Side-chain swaps in an antibody Fv modeled against BolA

The target is the cell division protein BolA from Cellvibrionales, possibly a single domain of it, and the binder is an antibody Fv. All structures here are computed rather than measured, so every effect on binding should be read as a prediction.

Target sequence: MESSVRLEINKLLEKQFPNCKIKVEGDNGHYGIDITGEIFSGLNSVKRQQSVYQVINDYIKNGTIHAVIIKACTPDEI

Starting Fv: VH: QVQLQESGPGLVQPSQSLSITCTVSGFSLSFSEVHWVRQSPGKGLEWLGVILGDGIEEYNAAFISRLSISKDNSKSQVFFKMNSLQTNDTAIYFCVRDSQPYPGDDYWGQGTLVTVSA VL: DVLMTQTPLSLPVSLGDQASISCRSSQTLLFINGNTYLEWYLQKPGQSPKLLIYKASNRVSGVPDRFSGSGSGTDFTLKISRVEAADLGVYYCFQDGYDNFTFGGGTKLEIK

The predicted pose of the binder on its target:
Amino acid sequence: MESSVRLEINKLLEKQFPNCKIKVEGDNGHYGIDITGEIFSGLNSVKRQQSVYQVINDYIKNGTIHAVIIKACTPDEI
Amino acid sequence: QVQLQESGPGLVQPSQSLSITCTVSGFSLSFSEVHWVRQSPGKGLEWLGVILGDGIEEYNAAFISRLSISKDNSKSQVFFKMNSLQTNDTAIYFCVRDSQPYPGDDYWGQGTLVTVSA
Amino acid sequence: DVLMTQTPLSLPVSLGDQASISCRSSQTLLFINGNTYLEWYLQKPGQSPKLLIYKASNRVSGVPDRFSGSGSGTDFTLKISRVEAADLGVYYCFQDGYDNFTFGGGTKLEIK
Repeated sequence: MESSVRLEINKLLEKQFPNCKIKVEGDNGHYGIDITGEIFSGLNSVKRQQSVYQVINDYIKNGTIHAVIIKACTPDEI
Repeated sequence: QVQLQESGPGLVQPSQSLSITCTVSGFSLSFSEVHWVRQSPGKGLEWLGVILGDGIEEYNAAFISRLSISKDNSKSQVFFKMNSLQTNDTAIYFCVRDSQPYPGDDYWGQGTLVTVSA
Repeated sequence: DVLMTQTPLSLPVSLGDQASISCRSSQTLLFINGNTYLEWYLQKPGQSPKLLIYKASNRVSGVPDRFSGSGSGTDFTLKISRVEAADLGVYYCFQDGYDNFTFGGGTKLEIK
């Protein structure tokens, strides 16, 4: 169940961010999302976080995700 | 049903600290960001900073040395503290839930007037 | 900071007129993700600002279709096709794509 959720999150993110490097970690409703791509160039952290929330919103609403930490960077920022 | 309400001191003396509490209802602070904005006759609307759902804070560079934002998700409260106030800090202070994502619904508190006077 | 310049400062109109308000940003508000992070707010007397338009051209739910936003680079326009009394107040443009979000100086829409 938990590995299925992590895999589902990863697949949703890959679909919305096809040119990004994506890593999803965590279980038991507590997840970390690390995403790197040029799509974030110039964009502030609020908009970066919002773009990820939009992808996983259904899991937040149904209670599957209890907490998430999002790291969204450009390649130059890592 | 989304509501935000600021509670502040009204009057502050120069060089003292300002503390404002934003009490929210109708949404979760765990997944929503709350911004602080002020409005004054001399400077208009100024964005001051934000606290994100996961607790990360971002500040306007002009205020970062004297401003801190924190929250208590279980109490549905966001806390604003600004040090070393001067008379040009007199303004109406707002807490704001960002209207993003789609469709955009922004929600502003009614604002609290803070007057900095000797 | 991104400088947001609004013109005019004051726009006197008669009810039923078309109104047009300009906002210019010192940097492009079009980002690589395809979004233009420009918003329009209306602040009526004694009230908090209220969002009308987001991402340059999208009306918030409940905002009448007589309001329209346009622009995608550094030049933006808010048009009101038939001004009503409820439309009077101060209009602000706002950018939230870059760090240090910034507002324009405001345009007061008022009766002649």

The site spans helical residues from E38 to K61, the loop from S41 to N44, and I65 and H66 with the strand that follows them. Binder residues carry H: for the heavy chain or L: for the light, and target residues have no prefix. Numbering is sequential along each chain, not by an antibody scheme. Each step modifies the best design so far, the incumbent, and is compared with it.

1. H:D98→N + H:Q100→L alters CDR-H3, where the aspartate hydrogen-bonds to Q50 and the glutamine rests against it. If these swaps are made, binding is likely to be comparable, and the starting design stays. H:L100 reaches Y53, but H:N98 only grazes Q50, and H:E33 and H:V50 lose V46. The new hydrophobic contact may just offset these losses.

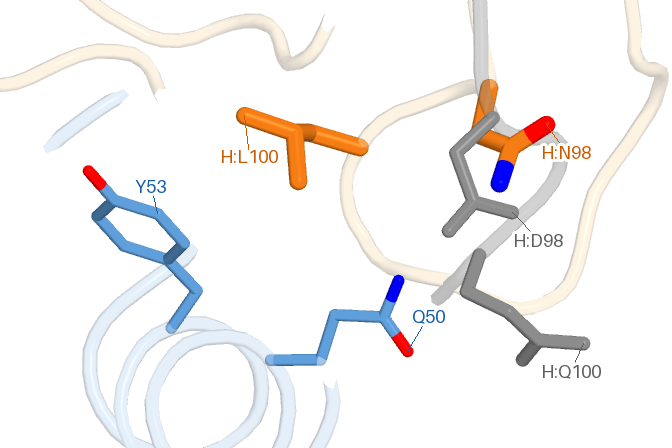
H:Q100→L and H:D98→N near Q50 and Y53, with the old binder laid onto the new pose, old side chains gray, new ones orange and target residues blue. Here and below, any dashes link polar atoms that lie close in one sampled model; the text follows the consensus of the predictions, so the two can differ.

2. H:I56→L changes a CDR-H2 residue with no lasting target contact. The swap does not appreciably move predicted binding and is not kept. Leucine only brushes S45, suggesting that this position is peripheral.

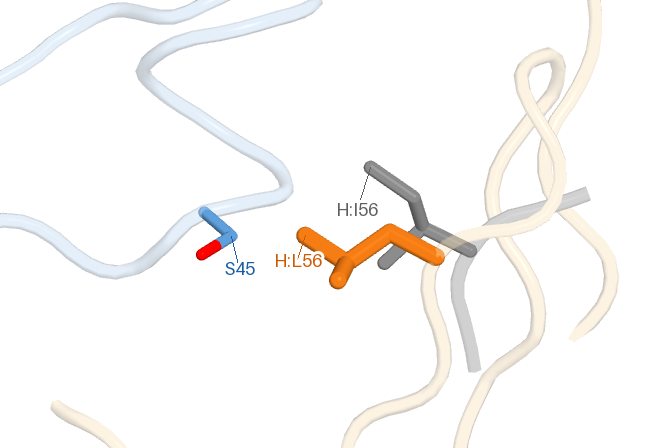
H:I56→L beside S45.

3. H:D98→E + L:A56→V lengthens the acid bonded to Q50 and enlarges a CDR-L2 residue that lies off the interface. Predicted binding improves, and this becomes the incumbent. H:E98 lightly touches K47 and Q50, L:V56 remains out of contact, and the L:Y98 backbone gains a hydrogen bond to N44, while several heavy-chain contacts with V46 lapse. A longer acid may suit the positive K47, but neither swap is tested alone.

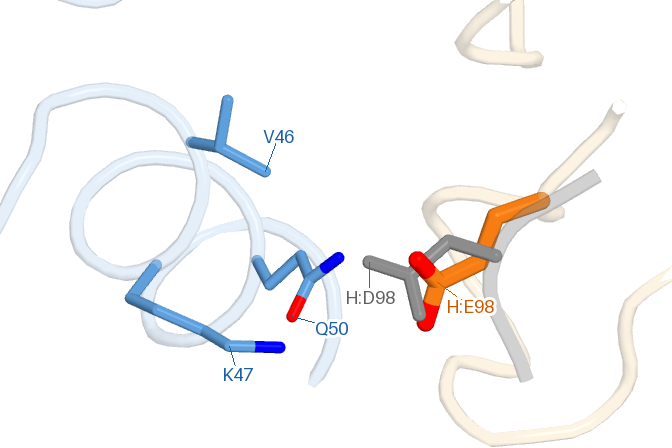
H:D98→E with V46, K47 and Q50.

4. L:D96→A removes a CDR-L3 side chain that lies against K47 and forms a salt bridge with it. In this model, the swap appears to leave the binder better at binding, and it is carried forward. The backbone bond to N44 survives, H:E33 and H:H35 regain V46, and H:F31 trades Y53 for V68. Burying a charge costs hydration, and with H:E98 also near K47, this salt bridge may not have repaid that cost.

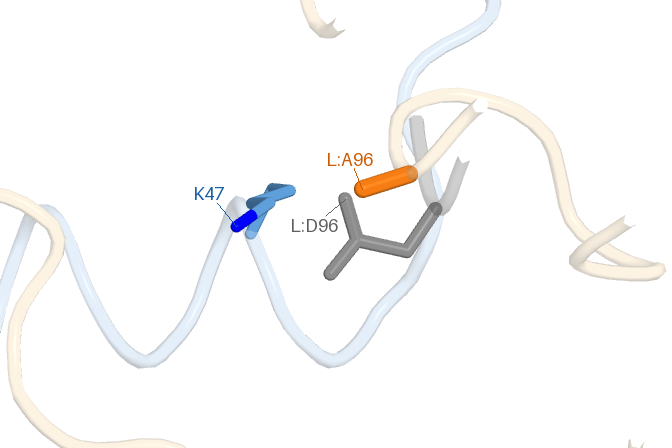
L:D96→A beside K47.

5. L:D99→F + L:F101→R replaces CDR-L3 residues that both contact N44, the phenylalanine also covering V46. The predicted effect is strongly unfavorable, and the pair is dropped. The model cannot place this variant reliably, so its contacts are unknown. A charged arginine beside nonpolar V46 is a plausible cause, as is added bulk beside N44.

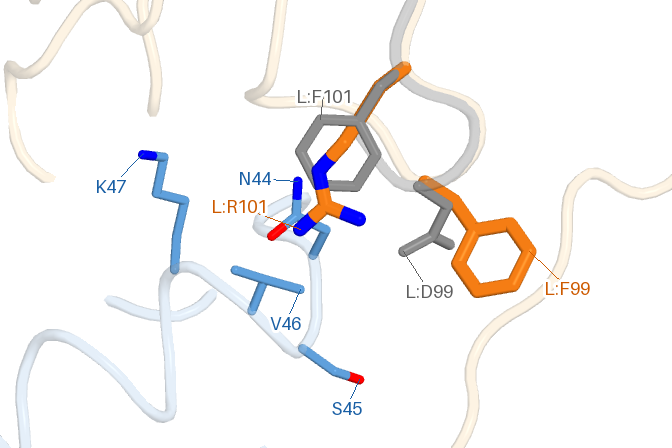
L:D99→F and L:F101→R near N44, S45, V46 and K47, with the variant laid onto the earlier design's pose.

6. H:L52→W + H:D54→F puts aromatic rings into CDR-H2. The leucine sits against S45, V46 and Q49, and the aspartate hydrogen-bonds to Q49 and the I70 backbone. This form is predicted to perform worse than the incumbent. H:W52 spreads from V46 to Y53, and H:F54 covers Y53, I60 and H66 through V68, but the aspartate's bonds vanish and H:F31 loses I65, H66 and A67. The new ring seems to compete for a patch already occupied.

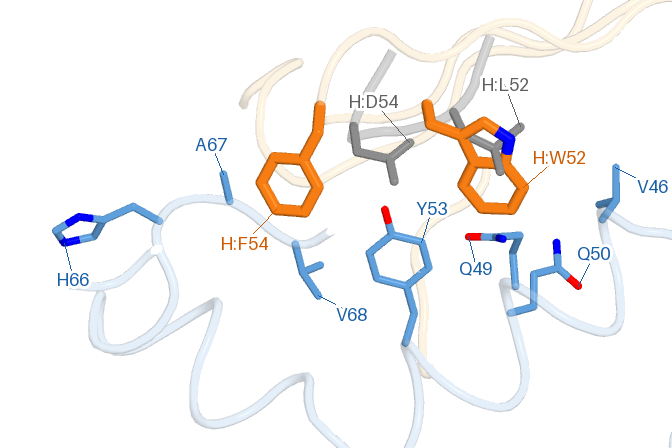
H:D54→F and H:L52→W with V46, Q49, Q50, Y53, H66, A67 and V68, the old binder laid onto the new pose.

7. H:Q100→N + L:D99→Y changes a glutamine now grazing Q50 and Y53 and the aspartate against N44. With these swaps, binding is likely to be far poorer, so the incumbent stands. H:N100 contacts Y53, and L:Y99 keeps N44 and hydrogen-bonds to S45. However, H:E58 loses its bond to S45, and H:D54 its bond to I70. The tyrosine may displace an existing partner of S45, though its role is not isolated.

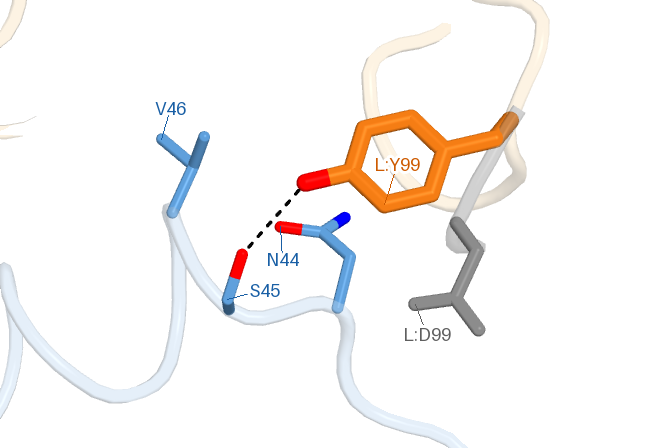
L:D99→Y with N44, S45 and V46.

8. L:I32→M + L:G97→S alters a CDR-L1 residue skimming E38, I39 and S41, and a CDR-L3 glycine whose backbone hydrogen-bonds to N44. The pair severely impairs predicted binding and is discarded. No dependable complex emerges. The glycine is the likelier culprit, since so close a backbone approach may leave no room for a side chain.

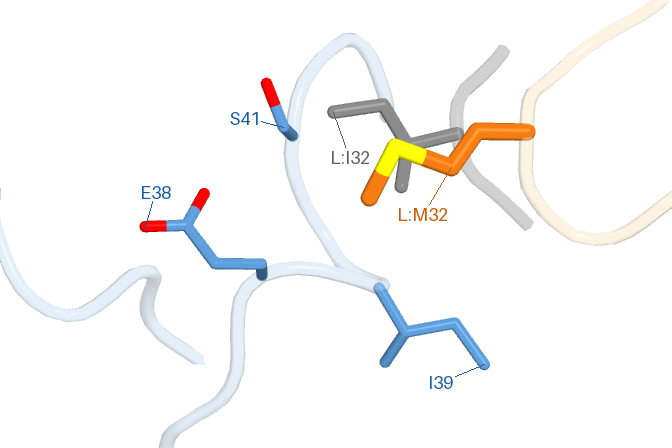
L:I32→M near E38, I39 and S41.

9. H:D54→L + L:Y98→G replaces the acid bonded to Q49 and I70 and strips the side chain from a residue whose backbone binds N44. Predicted binding suffers badly, and neither swap is kept. L:G98 retains the backbone bond, while H:L54 turns to Y53, I60 and V68. As in step 6, H:F31 loses I65, H66 and A67, suggesting that a hydrophobic residue here gives up a polar anchor and crowds its neighbor. The glycine may also loosen CDR-L3.

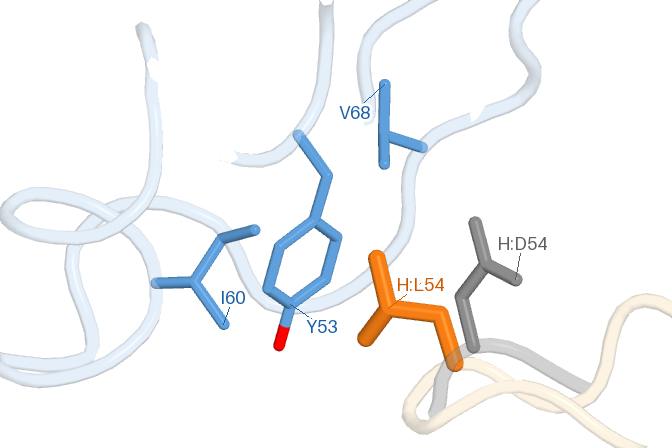
H:D54→L with Y53, I60 and V68, the old binder laid onto the new pose.

10. L:I32→A shortens the residue skimming E38, I39 and S41. In this model, the binder appears no better or worse, and the incumbent remains. Alanine still settles against I39, so the larger side chain seems dispensable.

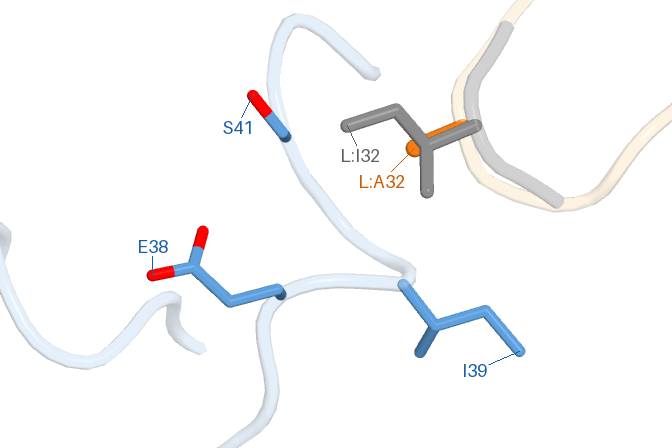
L:I32→A near E38, I39 and S41.

11. L:N33→L replaces a CDR-L1 amide in light contact with I39 and L43. The predicted effect is highly unfavorable, and the swap is dropped. Leucine meets I39 and H:Y102 gains Q50, but H:D54 loses its bond to I70. These contacts do not readily explain so large a loss; asparagine may help shape its own loop.

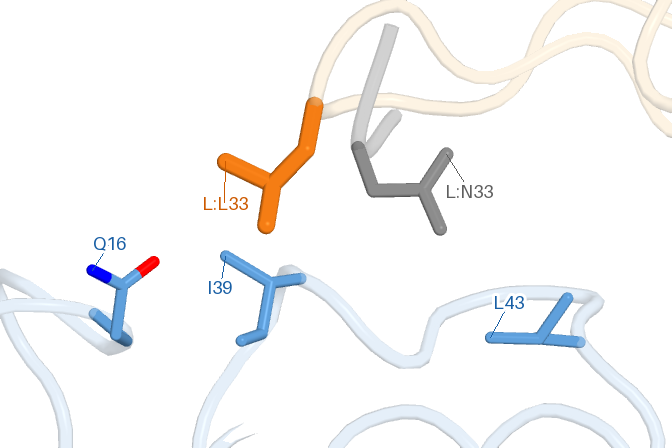
L:N33→L with Q16, I39 and L43.

12. L:G97→E changes only the glycine bonded to N44. Against the target, this form is predicted to perform far worse than the incumbent and is set aside. Its docking is too uncertain to assign contacts. This isolates the position and supports the inference that the loop needs glycine's small size or backbone freedom.

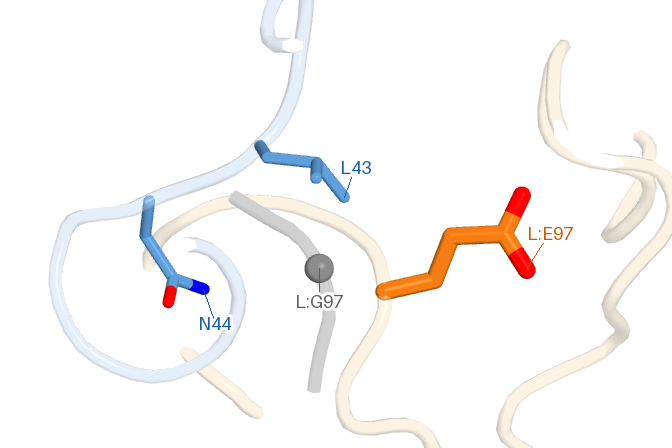
L:G97→E beside L43 and N44.

13. L:G97→N + L:Y98→Q changes adjacent residues whose backbones both bind N44. If this pair is introduced, binding is likely to be much poorer, so it is not adopted. Again no trustworthy arrangement is found. Serine, glutamate and asparagine at L:G97 share this result, pointing to loss of glycine more than to any particular replacement.

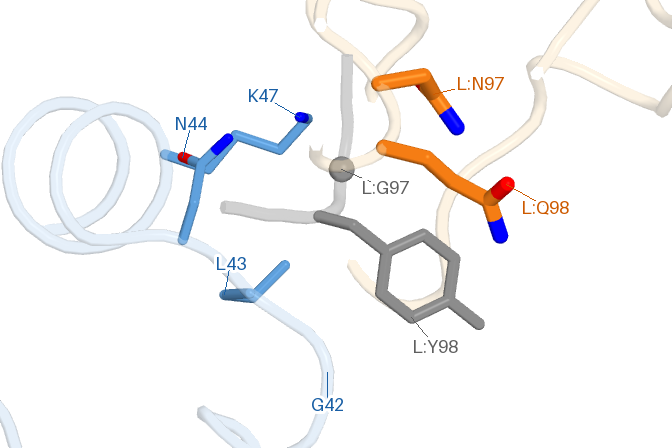
L:G97→N and L:Y98→Q with G42, L43, N44 and K47.

14. H:S30→R extends a CDR-H1 residue that just reaches Y53. The swap leaves predicted binding about where it was and is not retained. Arginine hydrogen-bonds to the H66 backbone, but fixing a flexible side chain in place may cost as much as the bond returns.

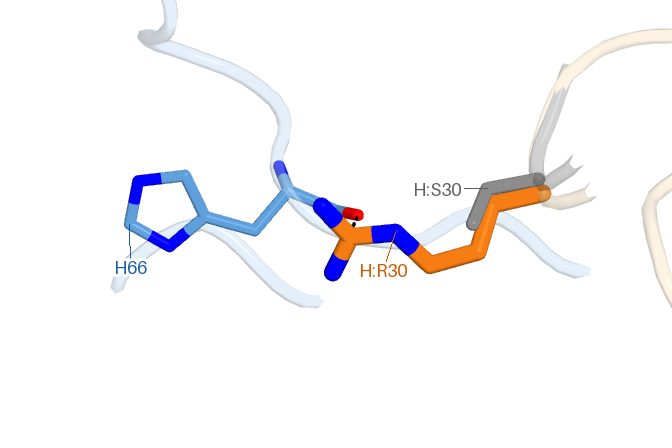
H:S30→R beside H66.

15. L:N33→T + L:D99→S shrinks the residues that brush I39 and L43 and rest against N44, respectively. Predicted binding suffers, and the incumbent holds. L:T33 and L:S99 make only faint contact with I39 and N44, and L:Y98 loses its backbone bond to N44. A looser hold on that loop may be responsible, and either swap could contribute.

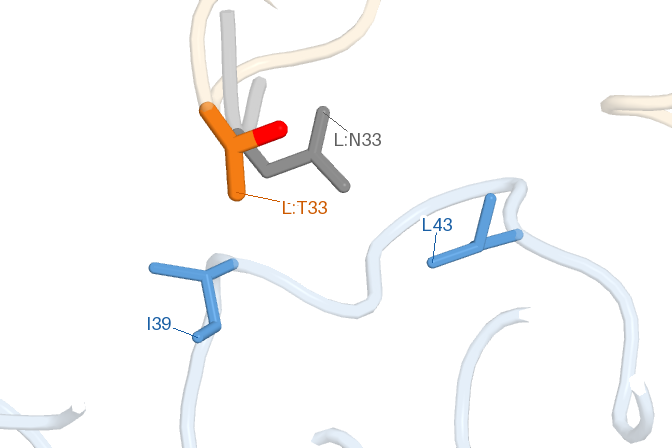
L:N33→T near I39 and L43.

16. H:E33→A + H:Q100→L replaces a CDR-H1 acid that contacts V46 and hydrogen-bonds to Q50, and the glutamine grazing Q50 and Y53. In this model, the pair appears to improve binding, and it becomes the incumbent. H:A33 keeps V46, H:L100 and H:F31 engage Y53, and new hydrogen bonds join the H:S99 backbone to Q50 and H:E58 to the S45 backbone. Removing a charge beside V46 while covering Y53 plausibly helps. The same leucine brought no net gain in step 1, but its partner and background differed, so credit cannot be divided.

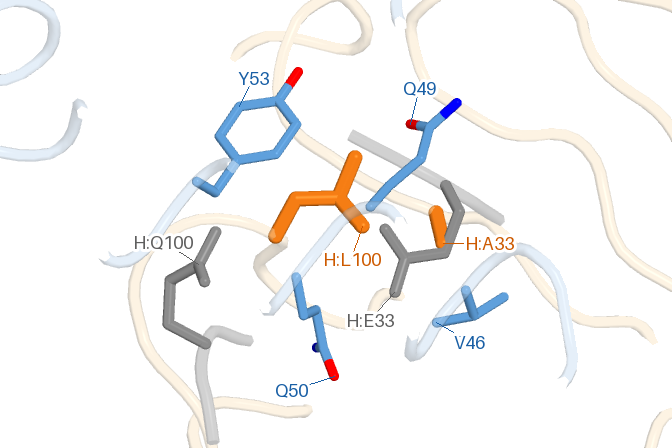
H:Q100→L and H:E33→A with V46, Q49, Q50 and Y53, the old binder laid onto the new pose.

17. L:N33→Y + L:E39→D changes CDR-L1 residues that lie against I39 and just reach K47, respectively. The predicted effect is unfavorable, and the pair is dropped. L:Y33 keeps I39, but L:D39 falls out of contact. H:S30 and H:P101 gain Y53 and N57, while H:A33 and H:V50 lose V46 and H:E58 loses the S45 backbone, suggesting that the Fv shifts away from those residues.

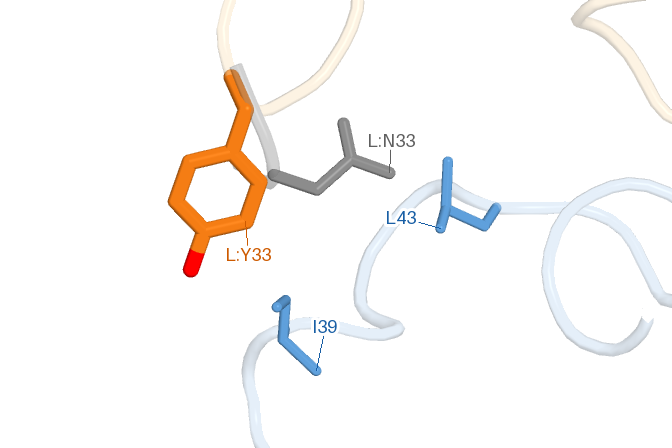
L:N33→Y near I39 and L43.

The best design is that of step 16, carrying H:E33→A + H:D98→E + H:Q100→L + L:A56→V + L:D96→A. It is predicted to bind far better than the starting Fv, and its interface is modeled with confidence.

Final Fv: VH: QVQLQESGPGLVQPSQSLSITCTVSGFSLSFSAVHWVRQSPGKGLEWLGVILGDGIEEYNAAFISRLSISKDNSKSQVFFKMNSLQTNDTAIYFCVRESLPYPGDDYWGQGTLVTVSA VL: DVLMTQTPLSLPVSLGDQASISCRSSQTLLFINGNTYLEWYLQKPGQSPKLLIYKVSNRVSGVPDRFSGSGSGTDFTLKISRVEAADLGVYYCFQAGYDNFTFGGGTKLEIK

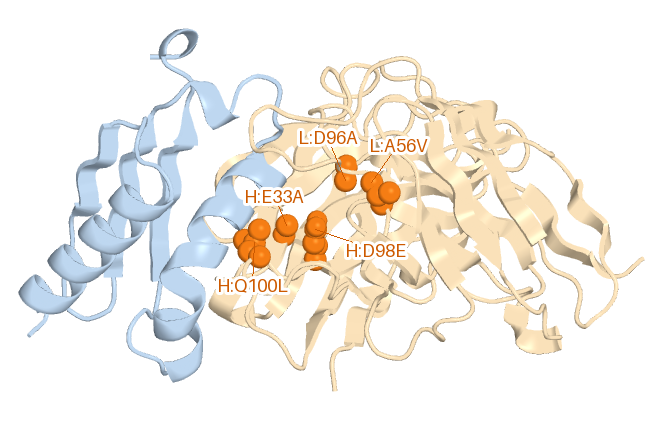
The final complex, with the target pale blue, the binder pale orange and side chains that differ from the start as orange spheres.

The predictions favor a binder that grips N44 through the CDR-L3 backbone, with glycine at L:G97 and alanine rather than aspartate at L:A96. They favor nonpolar side chains around V46 (H:A33, H:V50, H:L52, L:F101), over Y53 and I60 (H:F31, H:L100, H:P101), and against L43 (L:F31, L:Y37). Acids suit places where they have polar partners: H:D54 with Q49 and the I70 backbone, H:E58 with S45, and H:E98, which in the final model forms a salt bridge with K47 and hydrogen-bonds to Q50.

The predictions argue against any side chain at L:G97 and against replacing L:N33. Hydrophobic residues at H:D54 and substitutions at L:D99 also look unwise, although these appear only in paired swaps. H:S30, H:I56 and L:I32 each tolerate a swap without predicted gain. On this target, added contacts are not expected to help when they displace existing ones.